# Designing a minibinder against a Parabacteroides sugar-binding domain protein

The target, from a Parabacteroides glycosyl hydrolases family 2 sugar binding domain-containing protein: MSVKNHFITNCNPEDEIRIQATFEANGRTPWLWNPETGERTPYPVSSGSTLQIDLGPAASKLIVFEETKGAKISIPALPLQSSSPVELNGWTVRMAHVNGESAKRELDTLVDFSANPETQSFSGDLYYEKTVDNAAGFNYLDLGKVYGVSEVTLNGEKLGCKWYGNRVYQLPEHLAKAPVKSLQIKITTTVGNYLKGTPENKIGQAWTHHQKWAPTGMLGPVKLM

The starting binder, 63 residues long: MNDEYLFHNYFLFALALLRIAEYRGGKPSPKVLRKARQLLFNSGFFPAGIPENVRKLLRRYFD

Predicted complex (target, then binder):
């Protein structure tokens, strides 16, 4: 079975793009593939075989033109909307260093840990925690800017991992309705900053001495939406 | 590091190659696997911290 695929990337690190692109469909229909999960959803057509493609900063989409004969097609889900977004401030962060050390911090403002000499050599897991009262009626949690792999646990339920693109988590209905939301957000880093900051490790120094400190942490703004 | 914001796209492209090959007939060819491995290496991403479903896909073809 023949398919045509298009992996499309926005190389702009700051701005989203919106393009219209016309493809040779030859009786096929466009599908959006998620390379991580293997899930496929029909992609809307503006006119004929012309697609509107929106891409956030540094984001990509995999669009595949599939034959529709014998294939199942799901209708795309529309995003749910809440009323006004609520920004979440004031976080407790546990910094679990790869060297075995652990430290807690109270952050009024989210920070890039690589920007402070006292924390710039950190590598490991960061556990951001916050409980939000009067929090019923929000359908999305948007982490904003994140450097690392993010995992969200809400009221003890895992919502999955994200490691690129927007860090927006759709909340299941029972969690969206929950009047109190207890959040744990785990950010996992690479080990690069630890190696760069360990002068006695000659091999690590050889690998990292030309590198800049990698940005680290969840910078937000974090919003319920 | 000016291009780090793009490294995840090499990783995604490697996954896309694997998914497309599976859709077409089951197994990626050795040529596809070599290209996916090169893209994974160029991405700089390591298995630790990668979601389990992605880790399972990679283990199917790379040890």
């Amino acid at each position: 079975m023949s398919v045509k695929n298009h992996f499309i990337t926005n190389c702009n690190p700051e701005d989203e793009i919106r393009i219209q692109a016309t493809f040779e469909a030859n009786g096929r229909t466009p599908w959006l593939w998620n390379p991580e999960t293997g899930e496929r959803t029909p992609y809307p057509v503006s006119s004929g075989s012309t697609l509107q493609i929106d891409l956030g900063p540094a984001a990509s989409k995999l669009i595949v033109f599939e034959e529709t004969k014998g294939a199942k097609i799901s209708i795309p889900a529309l995003p749910l909307q809440s009323s006004s977004p609520v920004e979440l401030n004031g976080w407790t962060v546990r910094m679990a260093h790869v060297n075995g050390e652990s430290a807690k911090r109270e952050l009024d403002t989210l920070v890039d840990f690589s920007a402070n000499p006292e924390t710039q050599s950190f590598s490991g897991d960061l556990y951001y925690e916050k409980t939000v009262d009067n929090a019923a009626g929000f359908n999305y949690l948007d982490l904003g800017k994140v450097y690392g792999v993010s995992e969200v646990t809400l009221n003890g339920e895992k919502l999955g991992c994200k490691w690129y693109g927007n860090r927006v988590y759709q909340l299941p209905e029972h969690l969206a309705k929950a009047p109190v939301k207890s959040l744990q957000i785990k950010i996992t880093t690479t080990v690069g900053n630890y190696l760069k900051g360990t002068p006695e490790n000659k091999i690590g120094q050889a690998w990292t001495h030309h590198q800049k400190w990698a940005p680290t942490g969840m910078l937000g703004p974090v919003k319920l939406m | 590091m000016n291009d780090e914001y793009l490294f995840h796209n090499y990783f995604l492209f490697a996954l896309a190659l694997l998914r497309i090959a599976e859709y077409r007939g089951g197994k990626p060819s050795p040529k596809v696997l070599r290209k996916a491995r090169q893209l994974l290496f160029n991405s700089g991403f390591f298995p630790a911290g990668i979601p389990e479903n992605v880790r399972k896909l990679l283990r199917r073809y790379f040890d």

The site combines target strands bearing Phe7, Trp33 and Ser60 with loops bearing Pro13, Pro35, Glu36, Ala58, Trp163 and Tyr164. The binder lays its first helix across this surface, with further contacts from its loops and third helix.

All structures and binding outcomes here are computed predictions, not measurements. Each mutant is made from, and compared with, the baseline, meaning the best binder so far.

## 1. Positions 13 and 15

If the baseline acquires p.Phe13Leu + p.Leu15Ile, which way does predicted binding move?

Downward. In the baseline's first helix, Phe13 rests against target Phe7, and Leu15 against target Pro35 and Glu36. The mutant has no reliable pose. Losing an aromatic ring or adding a β-branched side chain could disturb the fit, but their effects cannot be separated.

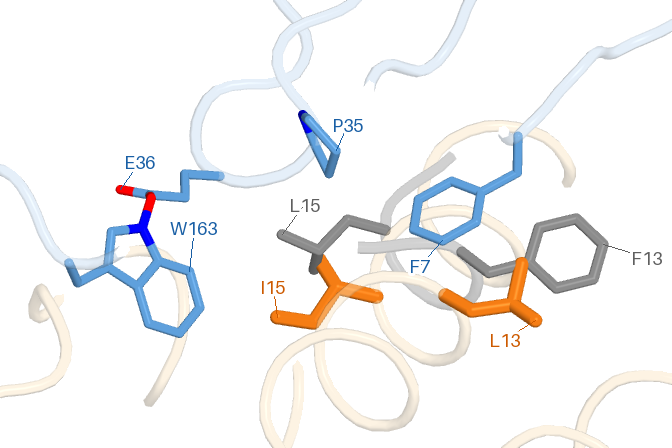
Binder p.Phe13Leu + p.Leu15Ile near target Phe7, Pro35, Glu36 and Trp163, with old side chains gray, new ones orange and target residues blue. The close-ups each come from a single predicted structure, whose polar contacts are dashed; the text follows the consensus of the predictions, so the two can differ.

## 2. Position 12

Judge the p.Leu12His mutant: does predicted binding drop?

Yes, it drops. Leu12, on the first helix, nestles among target Phe7, Trp163 and Tyr164. With histidine, the binder cannot be placed confidently. A polar ring probably suits this aromatic patch less well than a greasy side chain.

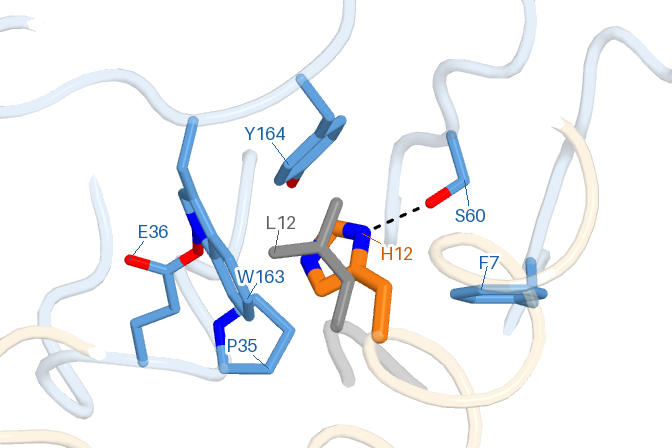
Binder p.Leu12His near target Phe7, Trp163 and Tyr164.

## 3. Positions 8 and 13

A colleague expects p.His8Ile + p.Phe13Trp to bind more poorly than the baseline; does the prediction agree?

It does. His8, on the first helix, hydrogen-bonds to the target's Ala58 backbone and leans on its Trp163 and Tyr164. Isoleucine's side chain cannot make that bond, and tryptophan may crowd target Phe7. No dependable pose emerges to distinguish these explanations.

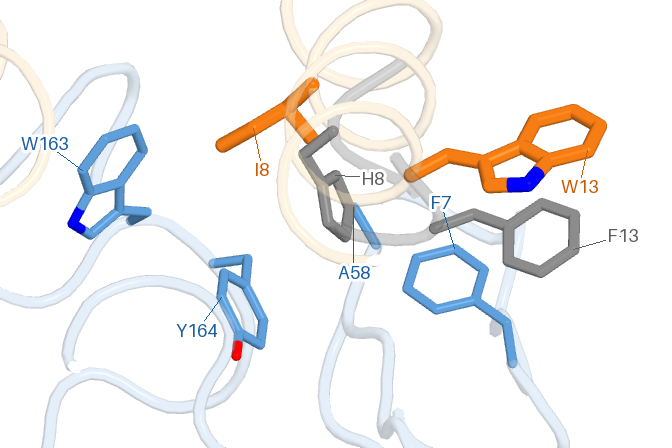
Binder p.His8Ile + p.Phe13Trp near target Phe7, Ala58, Trp163 and Tyr164.

## 4. Position 23

Suppose the baseline takes on p.Tyr23Lys: where is binding expected to go?

Down, most likely. Tyr23, late in the first helix, covers target Val3 and Trp33 and hydrogen-bonds to target Glu66. Lysine could in principle pair with that glutamate, but the mutant's placement is uncertain. The ring's packing may matter more than a charge.

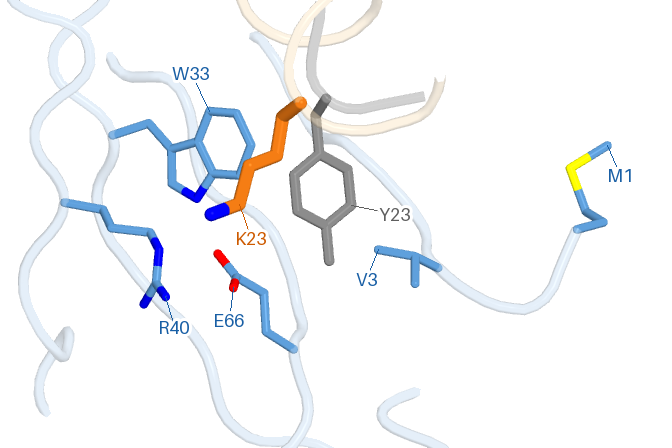
Binder p.Tyr23Lys near target Val3, Trp33 and Glu66.

## 5. Position 5

Does modelled binding fall with p.Tyr5Arg?

No, it climbs sharply. Tyr5, in the binder's opening loop, lies against target Pro13. Arginine keeps that contact and adds a salt bridge to target Glu14, the likely source of the gain. This mutant becomes the baseline.

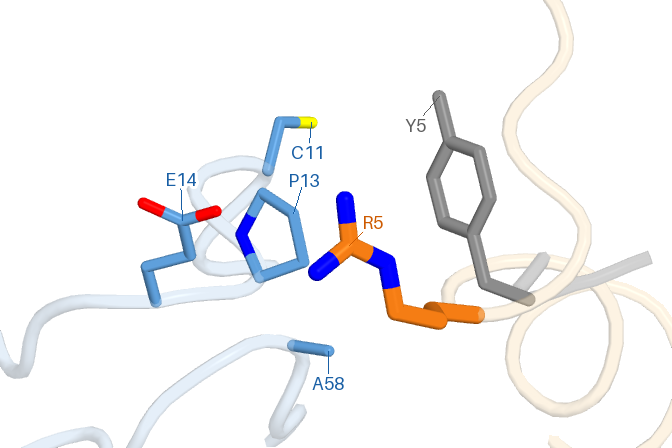
Binder p.Tyr5Arg near target Pro13 and Glu14.

## 6. Position 6

Is it true that p.Leu6Pro is predicted to bind more poorly than the baseline?

Yes, far more poorly. Leu6, just before the first helix, contacts target Cys11 and Ala58. The proline mutant finds no convincing pose. Proline has less reach and restricts the backbone, and either could spoil the packing.

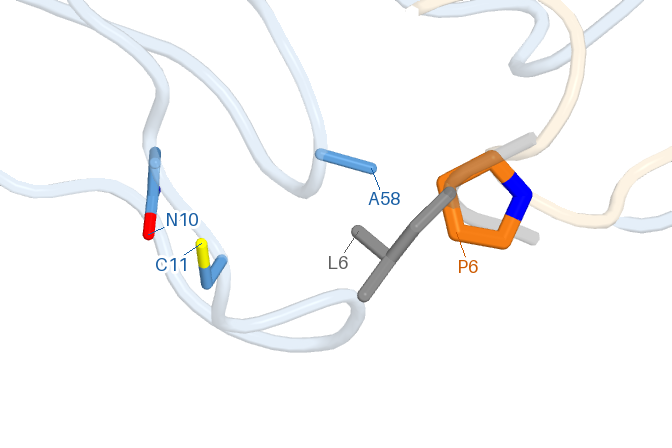
Binder p.Leu6Pro near target Cys11 and Ala58, with the mutant laid onto the earlier design's pose.

## 7. Positions 47 and 49

With p.Pro47Asp + p.Gly49Pro, which direction does computed binding take?

Upward. In the loop before the binder's third helix, Pro47 rests on target Trp163, which Gly49 only grazes. Asp47 has no lasting contact, but Pro49 meets target Val149 and Thr188 through Thr190. Binder Phe7 and Ile20 gain packing on target Trp163 and Val64, respectively, while binder Asn53 loses its bond to the target's Glu36 backbone.

Proline may stiffen the loop usefully, though neither mutation is tested alone. Both enter the baseline.

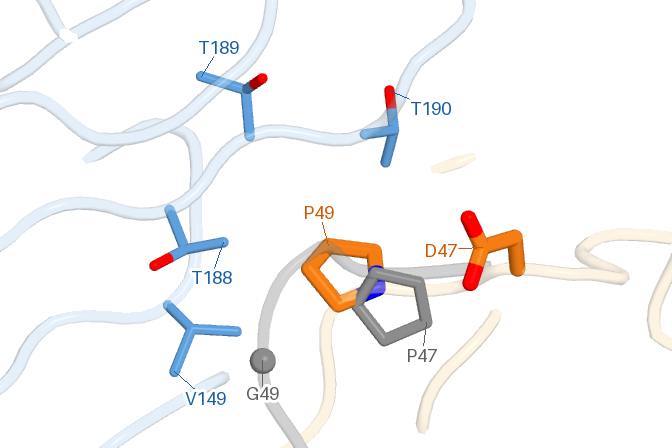
Binder p.Pro47Asp + p.Gly49Pro near target Val149, Thr188, Thr189 and Thr190, with the old binder laid onto the new pose.

## 8. Position 12

Consider p.Leu12Asp: does predicted binding weaken?

Yes, greatly. Binder Leu12 now touches target Glu36 as well as Phe7, Trp163 and Tyr164. Aspartate would put a negative charge among aromatic rings and beside another acid, and no trustworthy pose results. Together with histidine, this suggests the position needs a nonpolar side chain.

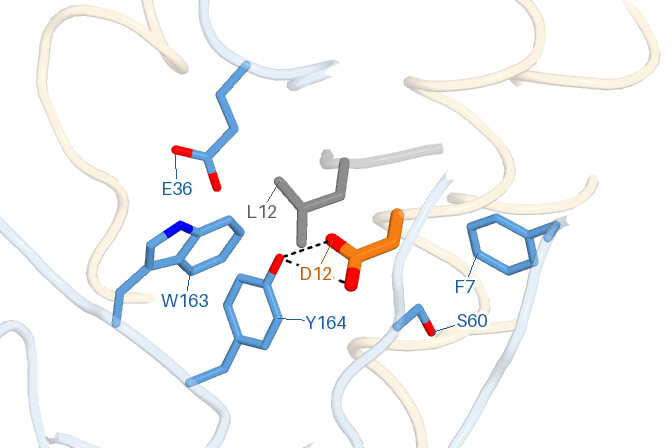
Binder p.Leu12Asp near target Phe7, Glu36, Trp163 and Tyr164.

## 9. Positions 9 and 51

My colleague thinks p.Asn9Gln + p.Pro51Val binds more poorly than the baseline; is that the prediction?

Yes, it is. Asn9, on the first helix, hydrogen-bonds to target Ser60 and the Ala58 backbone. The longer glutamine keeps the Ala58 bond but trades Ser60 for the target's Asn10 backbone. Binder loop residue Pro51 sits against target Cys161 and Trp163, whereas valine only brushes Cys161 and Glu36. Binder Phe7 and Val54 also leave target Trp163. Either mutation could be responsible.

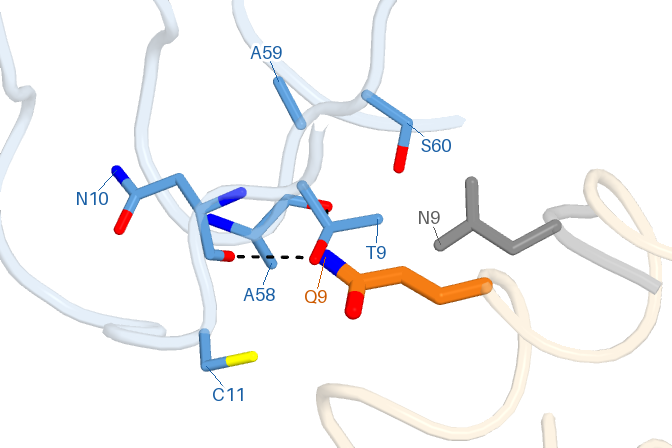
Binder p.Asn9Gln near target Thr9, Asn10, Ala58 and Ser60.

## 10. Positions 4 and 24

If the baseline gains p.Glu4Phe + p.Arg24His, how does modelled binding shift?

Steeply downward. In the binder's opening loop, Glu4 hydrogen-bonds to target Thr190; phenylalanine merely rests there. On the first helix, Arg24 bonds to the backbones of target Met1 and Val3, while histidine only lies against Met1. Losing polar anchors at both places plausibly explains the fall.

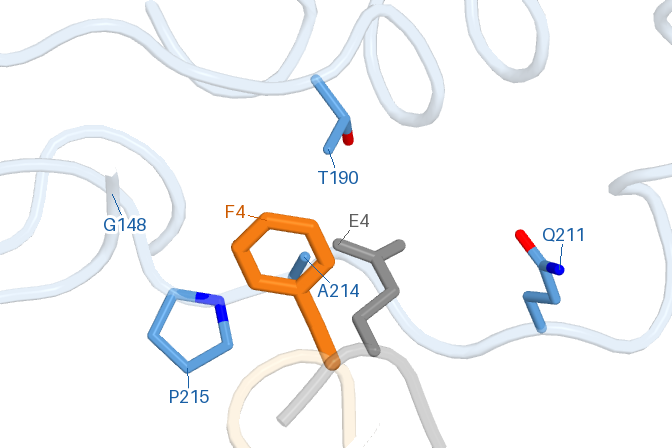
Binder p.Glu4Phe near target Thr190, Gln211 and Ala214.

## 11. Positions 3 and 6

Assess p.Asp3Glu + p.Leu6Asp: is binding expected to drop?

Yes, and by a lot. In the opening loop, Asp3 hardly touches target Pro13, and Glu3 holds no steady contact. Asp6 gives up leucine's packing on target Cys11 and only skims Ala58. The salt bridge from binder Arg5 to target Glu14 also disappears. Position 6 is the likelier culprit, given the proline result, but the pairing leaves doubt.

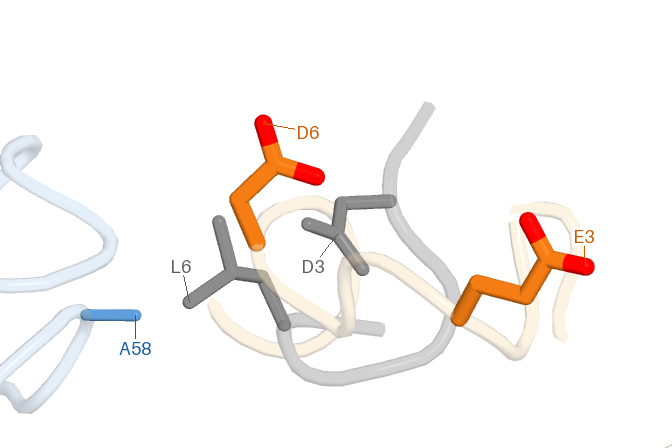
Binder p.Asp3Glu + p.Leu6Asp with target Ala58, the old binder laid onto the new pose.

## 12. Positions 4 and 49

Would a colleague be justified in predicting poorer binding for p.Glu4Ile + p.Pro49Leu?

Yes, the computed binding is weaker. Binder Ile4 exchanges glutamate's hydrogen bond to target Thr190 for packing on Gly192 and Ala214. Binder Leu49 retains only a glancing contact with target Thr188 from proline's broad footprint. Binder Phe7, His8 and Ile50 all lose target Trp163, suggesting a wider shift that cannot be assigned to either mutation.

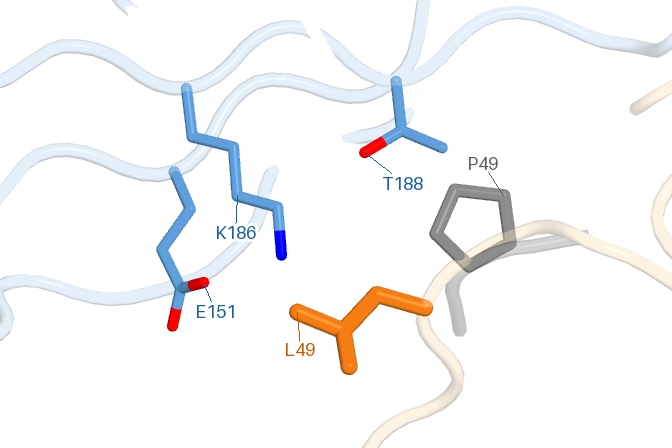
Binder p.Pro49Leu near target Glu151, Lys186 and Thr188, with the old binder laid onto the new pose.

## 13. Position 5

Should the baseline acquire p.Arg5Asn, which way is binding predicted to go?

Downward. Asparagine, short and neutral, loses arginine's packing on target Pro13 and salt bridge to Glu14, and only brushes target Ala58, Tyr164 and Gly165. Since tyrosine also trails arginine, reach combined with positive charge seems to be what suits this spot.

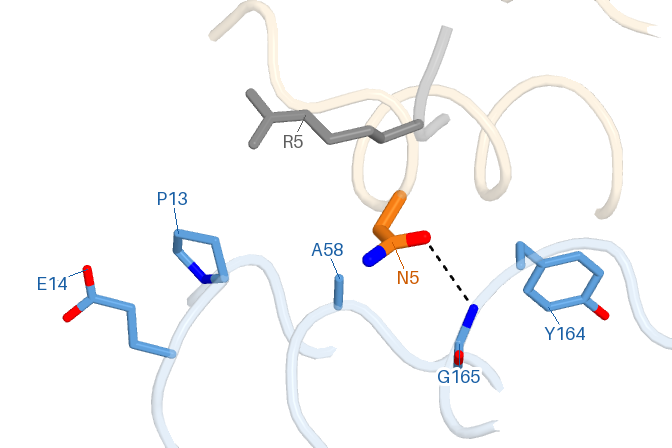
Binder p.Arg5Asn near target Pro13, Glu14, Ala58 and Tyr164.

## 14. Positions 13 and 53

Weigh up p.Phe13His + p.Asn53Ser: does computed binding decline?

No, it rises. Binder His13 lies against target Phe7, as phenylalanine does. On the third helix, Asn53 scarcely reaches target Glu36, and serine has no consistent contact. Elsewhere, binder Asp47 gains a hydrogen bond to the target's Val191 backbone. That may help, but contacts at the mutated positions do not explain the gain. Both mutations join the baseline.

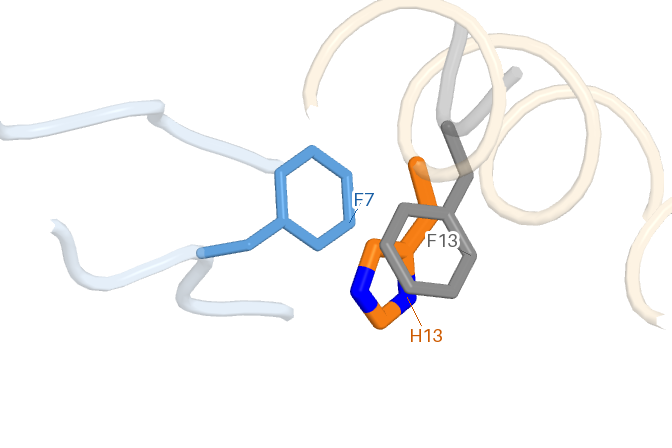
Binder p.Phe13His beside target Phe7.

## 15. Positions 50 and 57

Is my colleague's expectation of poorer binding for p.Ile50Ala + p.Leu57Ile shared by the prediction?

Yes. Binder loop residue Ile50 only grazes target Val149 and Trp163, and alanine actually settles against Trp163. On the third helix, however, Ile57 loosens leucine's contact with target Glu36. Binder Asp47 loses its hold on target Val191, and binder Pro51 on target Val149. Either mutation may be displacing the loop.

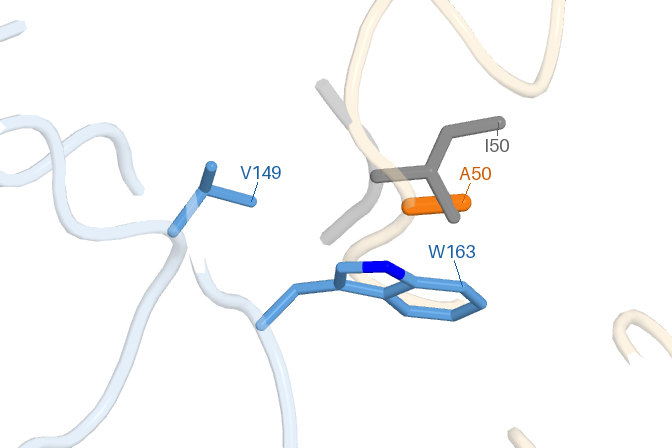
Binder p.Ile50Ala near target Val149 and Trp163.

## 16. Positions 16 and 49

Give the baseline p.Ala16Tyr + p.Pro49Ile: where does modelled binding head?

Far downward. Tyr16, on the first helix, meets target Phe7 and Leu62 just as alanine does, and binder Ile49 touches more of the target than proline, adding Val149, Thr188 and Thr189 to Thr190. Yet binder His8, Ile20 and Arg24 lose contacts with target Trp163, Val64 and Met1, respectively. The bulky tyrosine may wedge the helix away, although the loop mutation could also contribute.

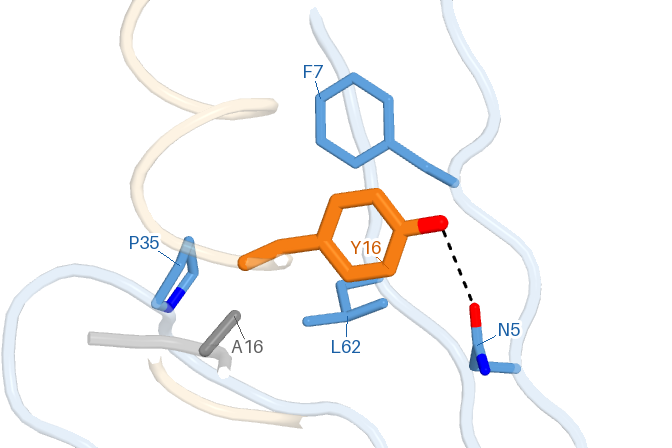
Binder p.Ala16Tyr near target Phe7, Pro35 and Leu62.

## 17. Positions 8 and 19

Judge p.His8Ile + p.Arg19Ile: does predicted binding suffer?

Yes, severely. On the first helix, Arg19 stretches across target Trp33, Pro35 and Gly38 and hydrogen-bonds to the backbones of Pro35 and Glu36. Isoleucine's side chain can replace neither these bonds nor the one from binder His8 to target Ala58. No credible pose remains, and each mutation's share is unknown.

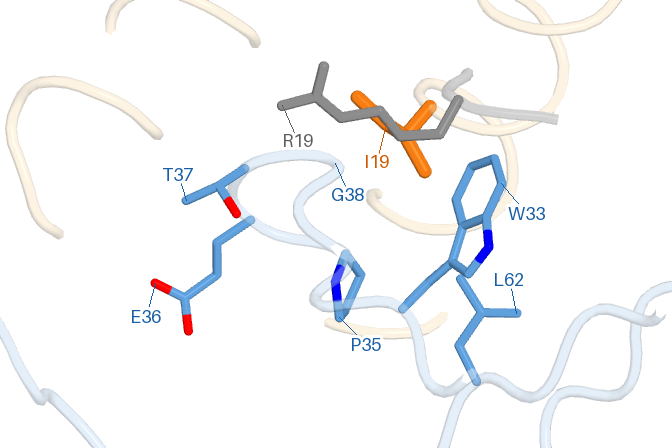
Binder p.Arg19Ile near target Trp33, Pro35, Glu36 and Gly38.

## The resulting design

Mutant 14 is the best overall, with a confidently modelled interface and far better predicted binding than the start. It carries p.Tyr5Arg + p.Phe13His + p.Pro47Asp + p.Gly49Pro + p.Asn53Ser.

Its sequence: MNDERLFHNYFLHALALLRIAEYRGGKPSPKVLRKARQLLFNSGFFDAPIPESVRKLLRRYFD

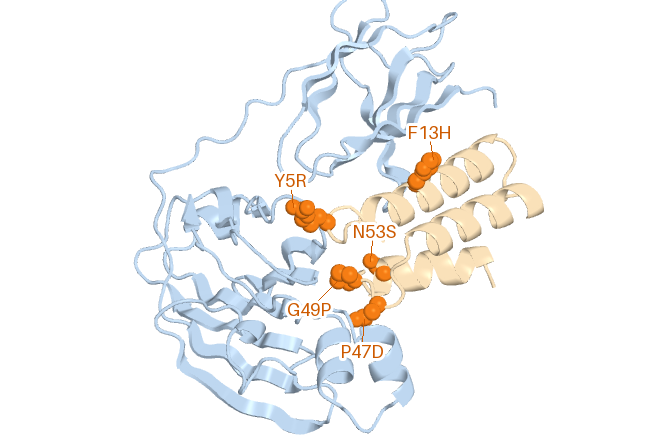
The final complex, with the target pale blue, the binder pale orange and side chains that differ from the start as orange spheres.

## What this target wants

Single mutations give the clearest guidance. The predictions favor binder Arg5 reaching target Glu14, Leu6 against target Cys11 and Ala58, nonpolar Leu12 among the target's aromatic rings, and Tyr23 spanning target Trp33 and Glu66.

Paired mutations give more tentative support to binder His8, Asn9, Arg19 and Arg24, which all hydrogen-bond to target backbone, and to a small residue at 16. The predictions also favor His13 paired with Ser53, and Asp47 paired with Pro49. In the final model, binder Asp47 bonds to target Thr190 and the Val191 and Gly192 backbones, while binder Pro51 and Val54 pack around target Trp163.

The predictions argue against polar residues at binder position 12, proline at 6, lysine at 23 and, less certainly, trading hydrogen-bonding side chains for greasy ones. Extra contacts at one position are no guide if the rest of the interface loosens.